User: Here are the sequences of a target and a nanobody.

Target, a DUF2087 domain-containing protein from Actinomycetota: MSTKDLQVSDVLGRFLVNGRLVSMPAKHARRRIVLDHIAGSFEPGVRYPEAQVNEILRAFHDDYAALRRYLIDGEFLSREDGVYWRSGGTVV

Starting nanobody: QVQLQESGGGLVQAGGSLRLSCAASGSTVSIINMGWYRQAPGKQREFVAISINGTPVYAGSVKGRFTISRDNAKNTVYLQMNSLEPEDTAVYYCNVMYLLARYWGQGTQVTVSA

Predicted starting complex, target first:
């Protein structure tokens, strides 16, 4: 494992329990790692209706609307007319 | 490095069933997100199903007909496809995410004849 992989693994292990988000990191760098991980559930080049986004995000946290807002605000996802797509994070 | 091996595609009549498998190897058993996507000729790749740490999520077009499951001891995800329709004809791709890196299988053809 690289040094980067160990750092990612450490952050994910602290903030995800059984794959669910137990708290949002306050530190920006850690928060982006968590959001990047969650955004990984969305494939670049695929279009998702909002209901599908909500179902995927609900697997991570009951307040999926807050998660969706974090992902939009962090530029991991983009949306237009109720349709979402992966636009950021570890995809490039 | 994660390597993926897909199997189970083929030709089936409408109303039939197929079971796809995707075995992940070359890394630890801690692969959390495993899923299936499909692409028909001339169409964009579309989401089919994902297992998020064991929690299944489905595209609306396959909900109730397809079931994703996983065998953690074998690092394998399955897609049971029932009540197949000609519109399900596509190349099906297995996808996994491991430590923010994404891995794809080569794809397996599913053809549903009328």
């Amino acid at each position: 494992m690289s040094t980067k992989d160990l750092q990612v693994s450490d952050v994910l292990g602290r903030f995800l329990v059984n794959g669910r988000l137990v708290s949002m990191p306050a530190k920006h760098a850690r928060r982006r790692i968590v959001l990047d991980h969650i955004a990984g559930s969305f494939e670049p080049g695929v279009r998702y209706p909002e209901a599908q986004v909500n179902e995927i995000l609900r697997a991570f946290h009951d307040d999926y609307a807050a998660l969706r807002r974090y992902l939009i605000d962090g530029e991991f996802l983009s949306r237009e007319d109720g349709v979402y797509w992966r636009s950021g994070g570890t995809v490039v | 490095q994660v390597q993926l091996q897909e199997s189970g595609g083929g030709l089936v009549q409408a109303g039939g069933s197929l079971r796809l498998s995707c075995a992940a190897s070359g890394s630890t058993v801690s692969i959390i997100n495993m899923g299936w996507y499909r692409q028909a000729p001339g169409k964009q790749r579309e989401f089919v199903a994902i297992s998020i740490n064991g929690t299944p999520v489905y595209a609306g077009s396959v909900k109730g007909r397809f079931t994703i499951s996983r065998d953690n001891a074998k690092n394998t995800v399955y897609l049971q496809m029932n009540s197949l329709e000609p519109e399900d004809t596509a190349v099906y791709y297995c996808n996994v995410m491991y430590l923010l890196a994404r891995y794809w299988g080569q794809g397996t053809q599913v053809t549903v004849s009328a």

Where do they meet?

Expert: The target offers a mostly helical surface, including Asp5 to Leu12, His37 to Ser41 and Gln52 to Phe60, beside loop residues Asn18 to Arg20 and Glu43. The nanobody approaches mainly with its CDR2 and CDR3 loops and framework residues Tyr37, Phe47 and Trp104. Numbering is sequential along each chain, not an antibody scheme. All structures and binding changes here come from a prediction model's assessment of each interface, not from measurement.

User: Each round makes replacements in the template, the best nanobody so far. What about tyrosine in place of Asn33 in CDR1 and asparagine in place of Ile50 in CDR2? Asn33 grazes target His37, Ser41 and Phe60, and Ile50 rests on that serine.

Expert: Predicted affinity falls sharply, and the model cannot place the nanobody reliably. A bulky ring or the loss of a nonpolar side chain could be responsible.

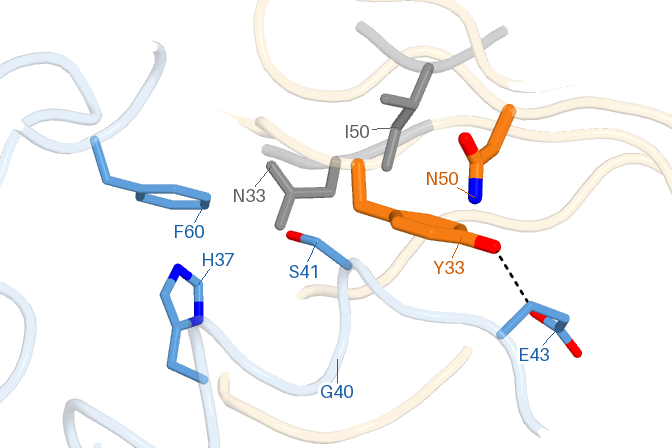
Tyrosine in place of Asn33 and asparagine in place of Ile50 near target His37, Ser41 and Phe60, with old side chains gray, new ones orange and target residues blue. Each close-up shows one of several predicted models, with close polar atoms joined by dashes; the description keeps to bonds found in a majority of the models.

User: Next, in CDR2, proline in place of Val57 and valine in place of Ala59? Val57 lies against target Glu55 and Ile56, while Ala59 skims target Gln52.

Expert: Computed binding goes far down, with no dependable pose. Proline lacks a backbone NH and may distort this stretch.

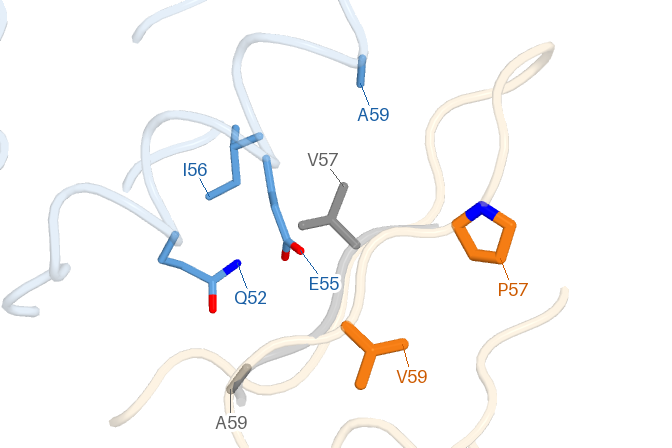
Proline in place of Val57 and valine in place of Ala59, overlaid on the earlier pose by target Gln52, Glu55 and Ile56.

User: And leucine in place of Ile52, with arginine in place of Val57? Ile52, also in CDR2, contacts target Ile56, Ala59 and Phe60, beside the valine's patch.

Expert: The variant is much less likely to bind, by the model, and its position is uncertain. This largely nonpolar patch may suit compact side chains that branch near the backbone.

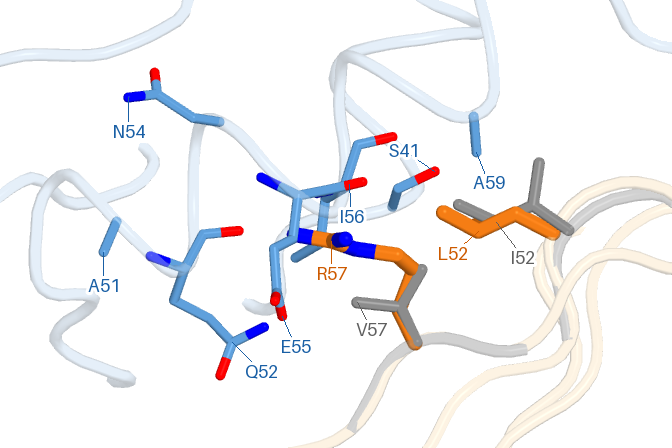
Leucine in place of Ile52 and arginine in place of Val57, overlaid on the earlier pose by target Glu55, Ile56 and Ala59.

User: What about glutamine in place of Asn33 and arginine in place of Met97? Asn33 has only glancing contacts, and Met97, in CDR3, leans on target His37 and Gly40.

Expert: Predicted affinity rises greatly, and this becomes the template. Gln33 hydrogen-bonds to target Ser41, and Arg97 to both the backbone and side chain of target His37. Long polar side chains probably reach partners the old ones cannot, though the credit is shared.

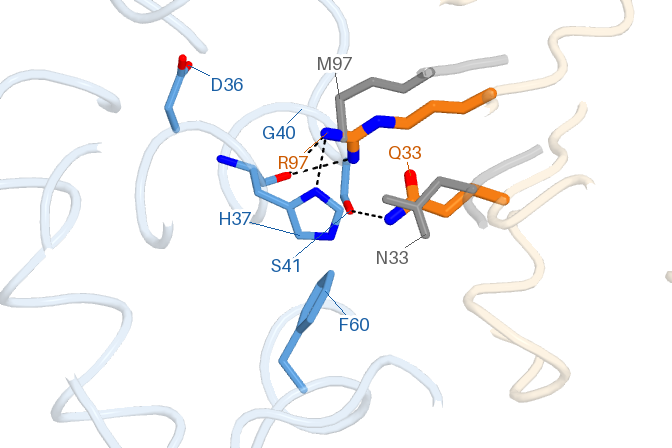
Glutamine in place of Asn33 and arginine in place of Met97, near target His37, Gly40 and Ser41.

User: Now glutamate in place of Tyr58, glutamine in place of Leu99 and histidine in place of Arg102? Tyr58's backbone hydrogen-bonds to target Gln52. In CDR3, Leu99 touches target Ser9 and Leu12, and Arg102 bonds to target Gly40's backbone.

Expert: Computed binding drops steeply. His102 keeps that bond and adds one to target Glu43, but Glu58 hardly meets the target, Gln99 has no lasting contact, and binder Lys63 loses its salt bridge to target Glu55. The losses seem to outweigh the gain.

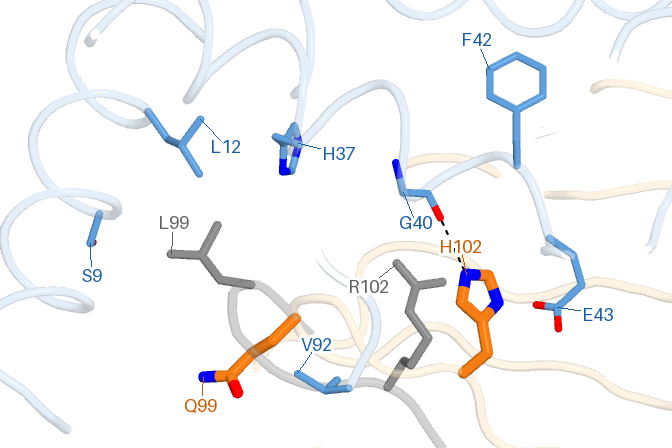
Glutamine in place of Leu99 and histidine in place of Arg102, near target Ser9, Leu12, Gly40 and Glu43.

User: How about arginine in place of Thr55 in CDR2 and phenylalanine in place of Leu100 in CDR3? They contact target Ala59 and Asp5, respectively.

Expert: This pair is more likely to bind, by the model, and is carried forward. Arg55 hydrogen-bonds to target Asn18's backbone, despite the like charge of target Arg20 nearby. Phe100 covers target Val8 as well as Asp5. Extra reach at either position could explain the gain.

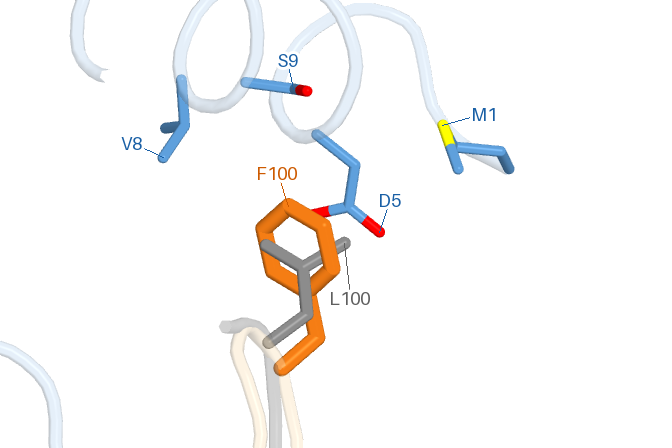
Phenylalanine in place of Leu100, near target Asp5 and Val8.

User: Then alanine in place of Phe100 and glycine in place of Arg102? The ring lies on target Asp5 and Val8, and the arginine bonds to target Gly40.

Expert: Predicted affinity falls. Ala100 only brushes target Val92, and Gly102 makes no consistent contact. Trimming both probably leaves too little surface against the target.

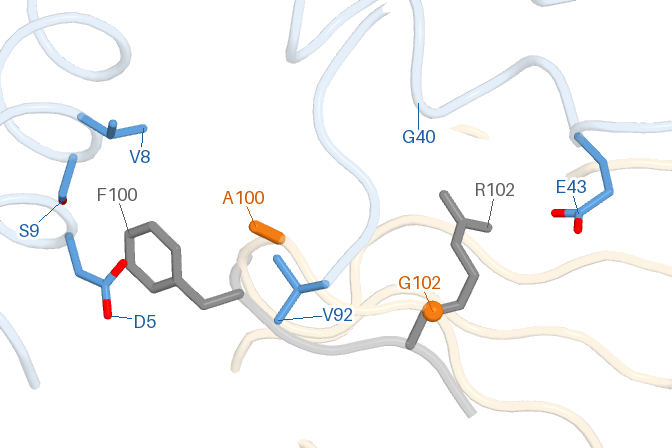
Alanine in place of Phe100 and glycine in place of Arg102, near target Asp5, Val8, Gly40 and Val92.

User: What of lysine in place of Ile32, in CDR1, and arginine in place of Ile50? They lightly touch target His37 and Ser41, respectively.

Expert: Computed binding goes down heavily, and no trustworthy arrangement emerges. Such faint starting contacts explain little, though two new positive charges may be hard to accommodate.

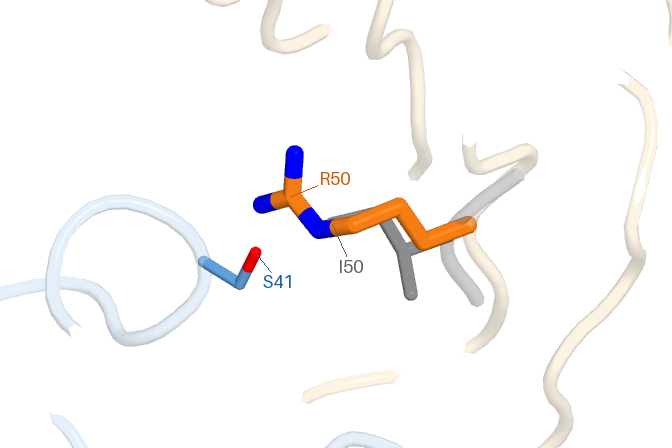
Arginine in place of Ile50, near target Ser41.

User: Aspartate in place of Asn53 and tryptophan in place of Leu99? Asn53, in CDR2, meets target Gly19, and Leu99 now just grazes target Ser9, Leu12 and His37.

Expert: Predicted affinity holds about level, so the template stays. Asp53 touches target Asn18 and Gly19, and Trp99 settles against target Leu12 and His37. Both seem tolerated, unless their effects cancel.

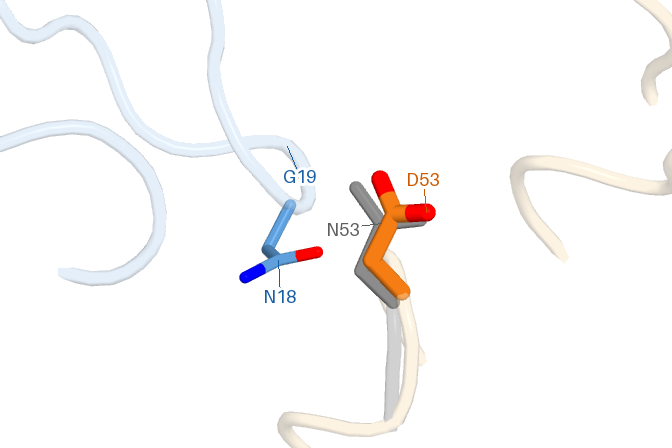
Aspartate in place of Asn53, near target Asn18 and Gly19.

User: Tryptophan in place of Ile52, with glutamate in place of Tyr58? Ile52 sits on target Ala59 and Phe60, and Tyr58 has its backbone bond to target Gln52.

Expert: By the model, binding is far less likely, and the pose is unresolved. Tryptophan may crowd the patch, but Glu58 also appears in an earlier setback.

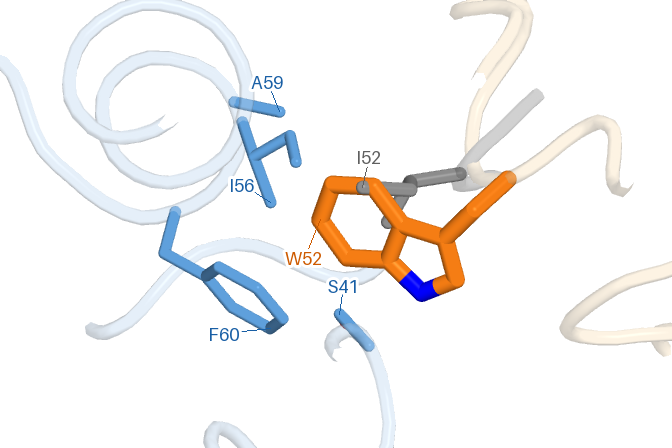
Tryptophan in place of Ile52, near target Ile56, Ala59 and Phe60.

User: What about leucine in place of Arg55 and lysine in place of Arg97? These arginines hydrogen-bond to the target backbone at Asn18 and His37, respectively.

Expert: Predicted affinity plunges, leaving no convincing placement. Leucine's side chain cannot hydrogen-bond, and lysine offers fewer donors than arginine, so both anchors may weaken.

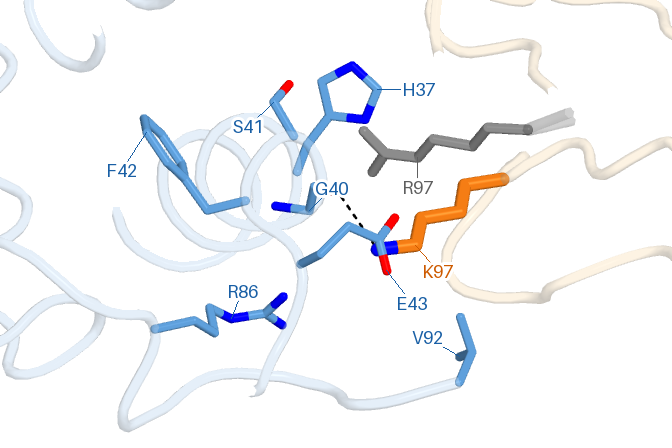
Lysine in place of Arg97, near target His37, Gly40 and Glu43.

User: Lysine in place of Ile50, tyrosine in place of Leu99 and leucine in place of Phe100? Ile50 skims target Ser41, Leu99 skims target Ser9, Leu12 and His37, and Phe100 covers target Asp5 and Val8.

Expert: Computed binding goes down a long way. Lys50 bonds to target Ser41's backbone, Tyr99 meets target Val8, and Leu100 shifts to target Thr90 and Val92. The backbone of binder residues 58 to 60 loses its bonds to target Gln52, suggesting the nanobody sits differently.

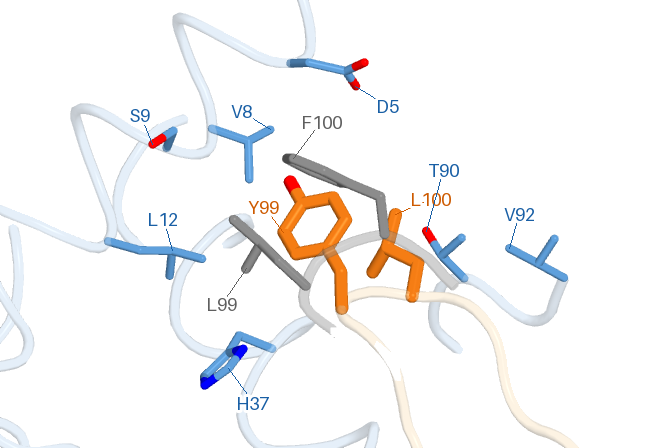
Tyrosine in place of Leu99 and leucine in place of Phe100, near target Asp5, Val8, Thr90 and Val92.

User: And asparagine in place of Gln33, with tryptophan in place of Arg55? The old residues hydrogen-bond to target Ser41 and Asn18, respectively.

Expert: The model finds this much less likely to bind and gives no firm pose. Asparagine is probably too short for the serine, and tryptophan may not reproduce arginine's flexible reach.

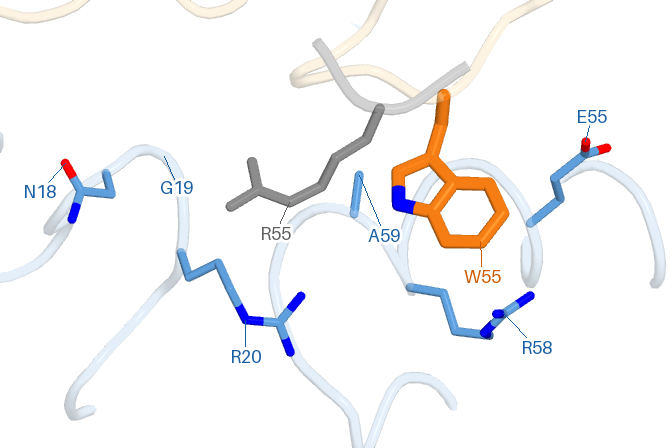
Tryptophan in place of Arg55, near target Asn18, Arg20 and Ala59.

User: Arginine in place of Tyr58 and leucine in place of Phe100? Tyr58's backbone holds target Gln52, and Phe100 rests on target Asp5 and Val8.

Expert: Computed binding goes down. Arg58 only brushes target Gln52 and Glu55, Leu100 keeps Asp5 but not Val8, and binder Arg55 loses its bond to target Asn18. Either aromatic ring may help seat its loop.

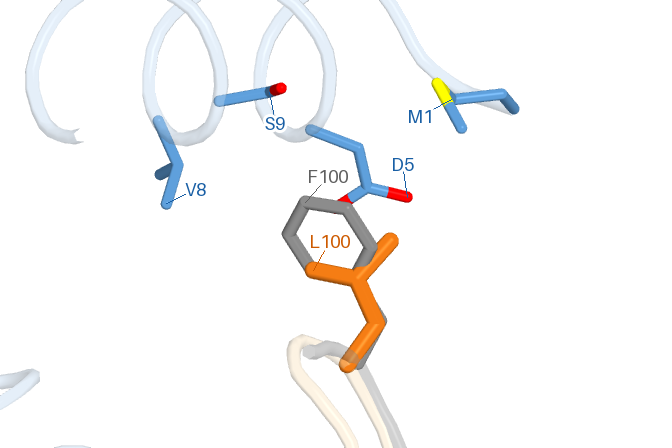
Leucine in place of Phe100, near target Asp5 and Val8.

User: Histidine in place of Ile50, arginine in place of Tyr58 and histidine in place of Arg102? In that order, the originals graze target Ser41, bond to target Gln52 and bond to target Gly40.

Expert: Predicted affinity falls severely, and the docking is unreliable. No culprit is isolated, though every polar replacement at binder position 50 so far accompanies a large drop.

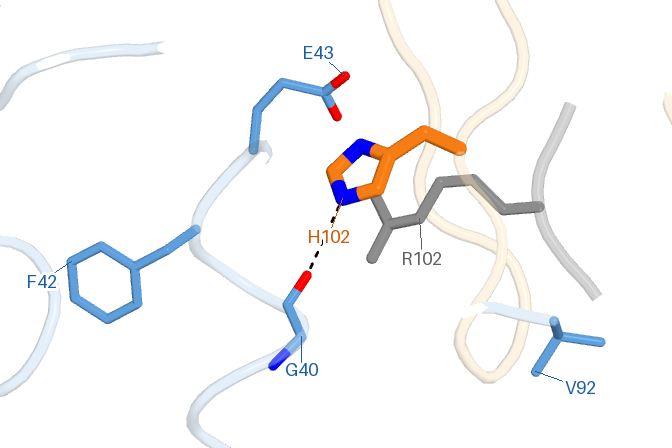
Histidine in place of Arg102, near target Gly40, Glu43 and Val92.

User: Proline in place of Arg55 and alanine in place of Arg102? The arginines bond to the target backbone at Asn18 and Gly40, respectively.

Expert: Binding becomes far less likely, by the model. Pro55 has no stable contact, Ala102 scarcely reaches target Val92, and the binder's backbone bonds to target Gln52 disappear. Proline may reshape CDR2.

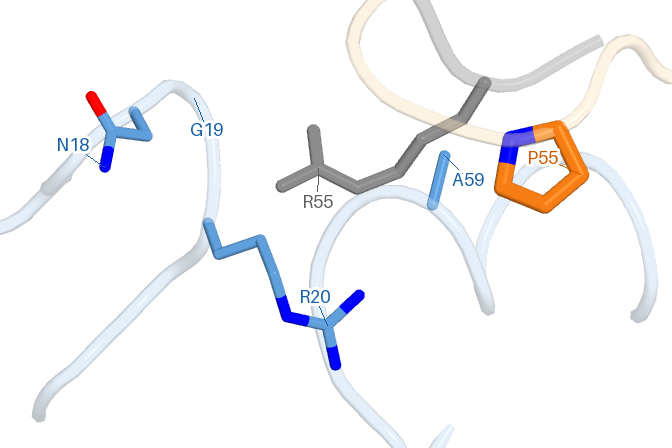
Proline in place of Arg55, near target Asn18, Arg20 and Ala59.

User: Glutamine in place of Ile52 and histidine in place of Val57? Together the originals cover target Glu55, Ile56, Ala59 and Phe60.

Expert: Computed binding goes sharply down, without a settled pose. Polar groups probably suit this greasy patch poorly.

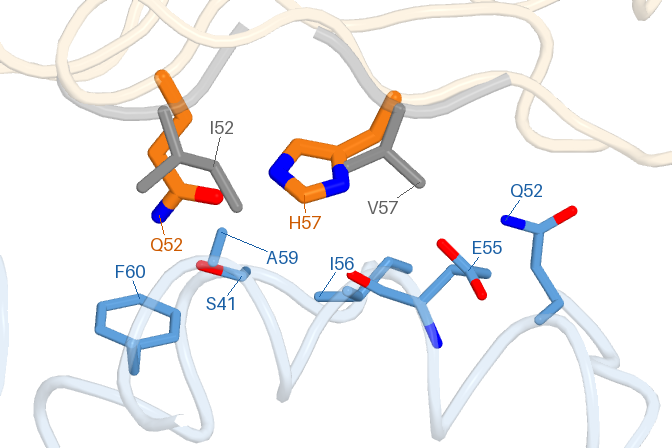
Glutamine in place of Ile52 and histidine in place of Val57, overlaid on the earlier pose by target Ile56, Ala59 and Phe60.

User: Serine in place of Val29, tryptophan in place of Ile32 and asparagine in place of Arg102? Val29, in CDR1, has no regular contact, Ile32 grazes target His37, and Arg102 bonds to target Gly40.

Expert: Predicted affinity rises, making this the template. Trp32 lies against target His37 and Gly40, Ser29 stays clear, and Asn102 skims target Glu43 and Val92. Binder Arg97 moves its backbone-directed bond from target His37 to Gly40. The broad tryptophan ring is a plausible contributor, but is not tested alone.

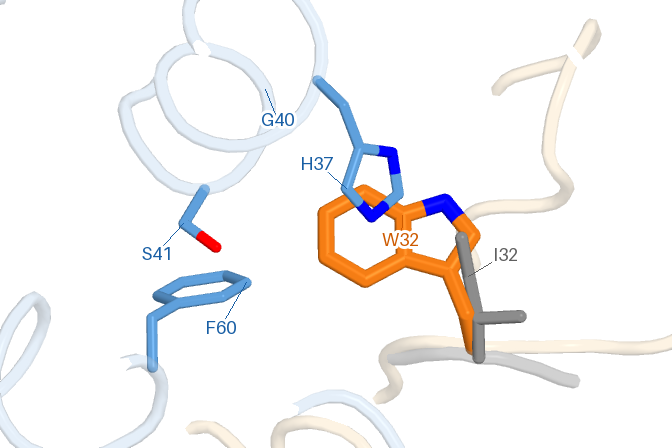
Tryptophan in place of Ile32, near target His37 and Gly40.

User: Lysine in place of Arg97 and isoleucine in place of Phe100? Arg97 now bonds to target Gly40 and forms a salt bridge with target Glu43, while Phe100 still covers target Asp5 and Val8.

Expert: Computed binding goes down. Lys97 keeps both interactions, whereas Ile100 makes only slight contact with target Asp5, Val8 and Val92. That points tentatively to the missing ring.

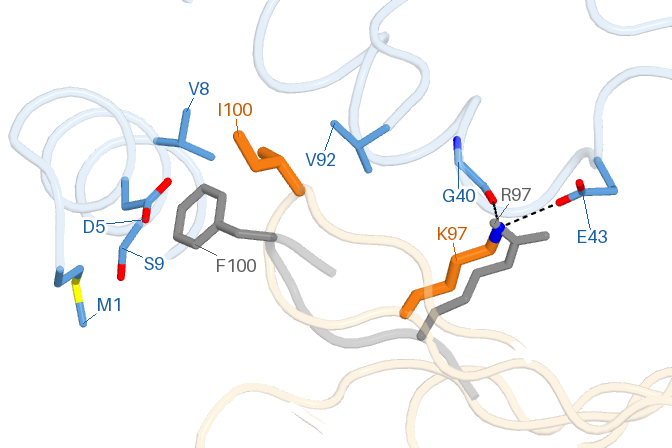
Lysine in place of Arg97 and isoleucine in place of Phe100, near target Asp5, Val8, Gly40 and Glu43.

User: Which design comes out best?

Expert: The template carrying Ser29, Trp32, Gln33, Arg55, Arg97, Phe100 and Asn102. Its predicted affinity is far above the start's, and its interface is modelled with confidence.

Final nanobody: QVQLQESGGGLVQAGGSLRLSCAASGSTSSIWQMGWYRQAPGKQREFVAISINGRPVYAGSVKGRFTISRDNAKNTVYLQMNSLEPEDTAVYYCNVRYLFANYWGQGTQVTVSA

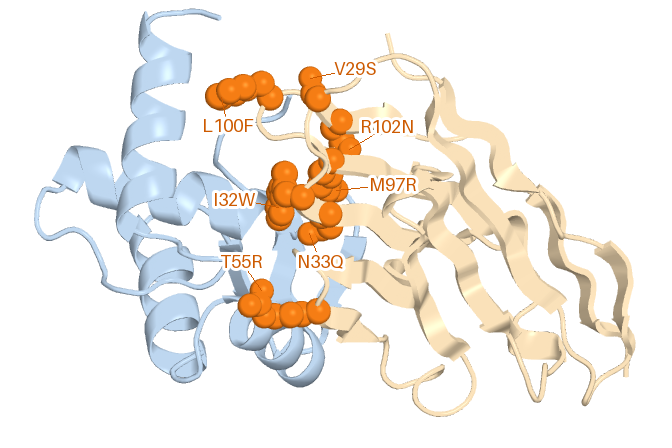
The whole final complex, with the target pale blue, the binder pale orange and side chains that differ from the start as orange spheres.

User: So what does this target want from a binder?

Expert: The predictions favor long polar side chains at three binder positions: Gln33 for target Ser41, Arg55 for target Asn18's backbone, and Arg97 for target Gly40 and Glu43. They favor aromatic rings at two more: Trp32 over target His37 and Gly40, and Phe100 over target Asp5 and Val8.

Compact, nonpolar Ile52 and Val57 suit the target helix from Glu55 to Phe60, with binder Tyr58's backbone bonded to target Gln52. Framework Tyr37, Phe47 and Trp104, never varied, cover target Glu43, Val46, Tyr48 and Gln52. Binder positions 53, 99 and 102 appear to allow some variety.

Since replacements always come in groups, individual effects remain inferences. Still, the predictions argue against polar residues at binder position 50, bulky or polar ones at 52 and 57, charges at 58, proline in CDR2, and smaller side chains at 100.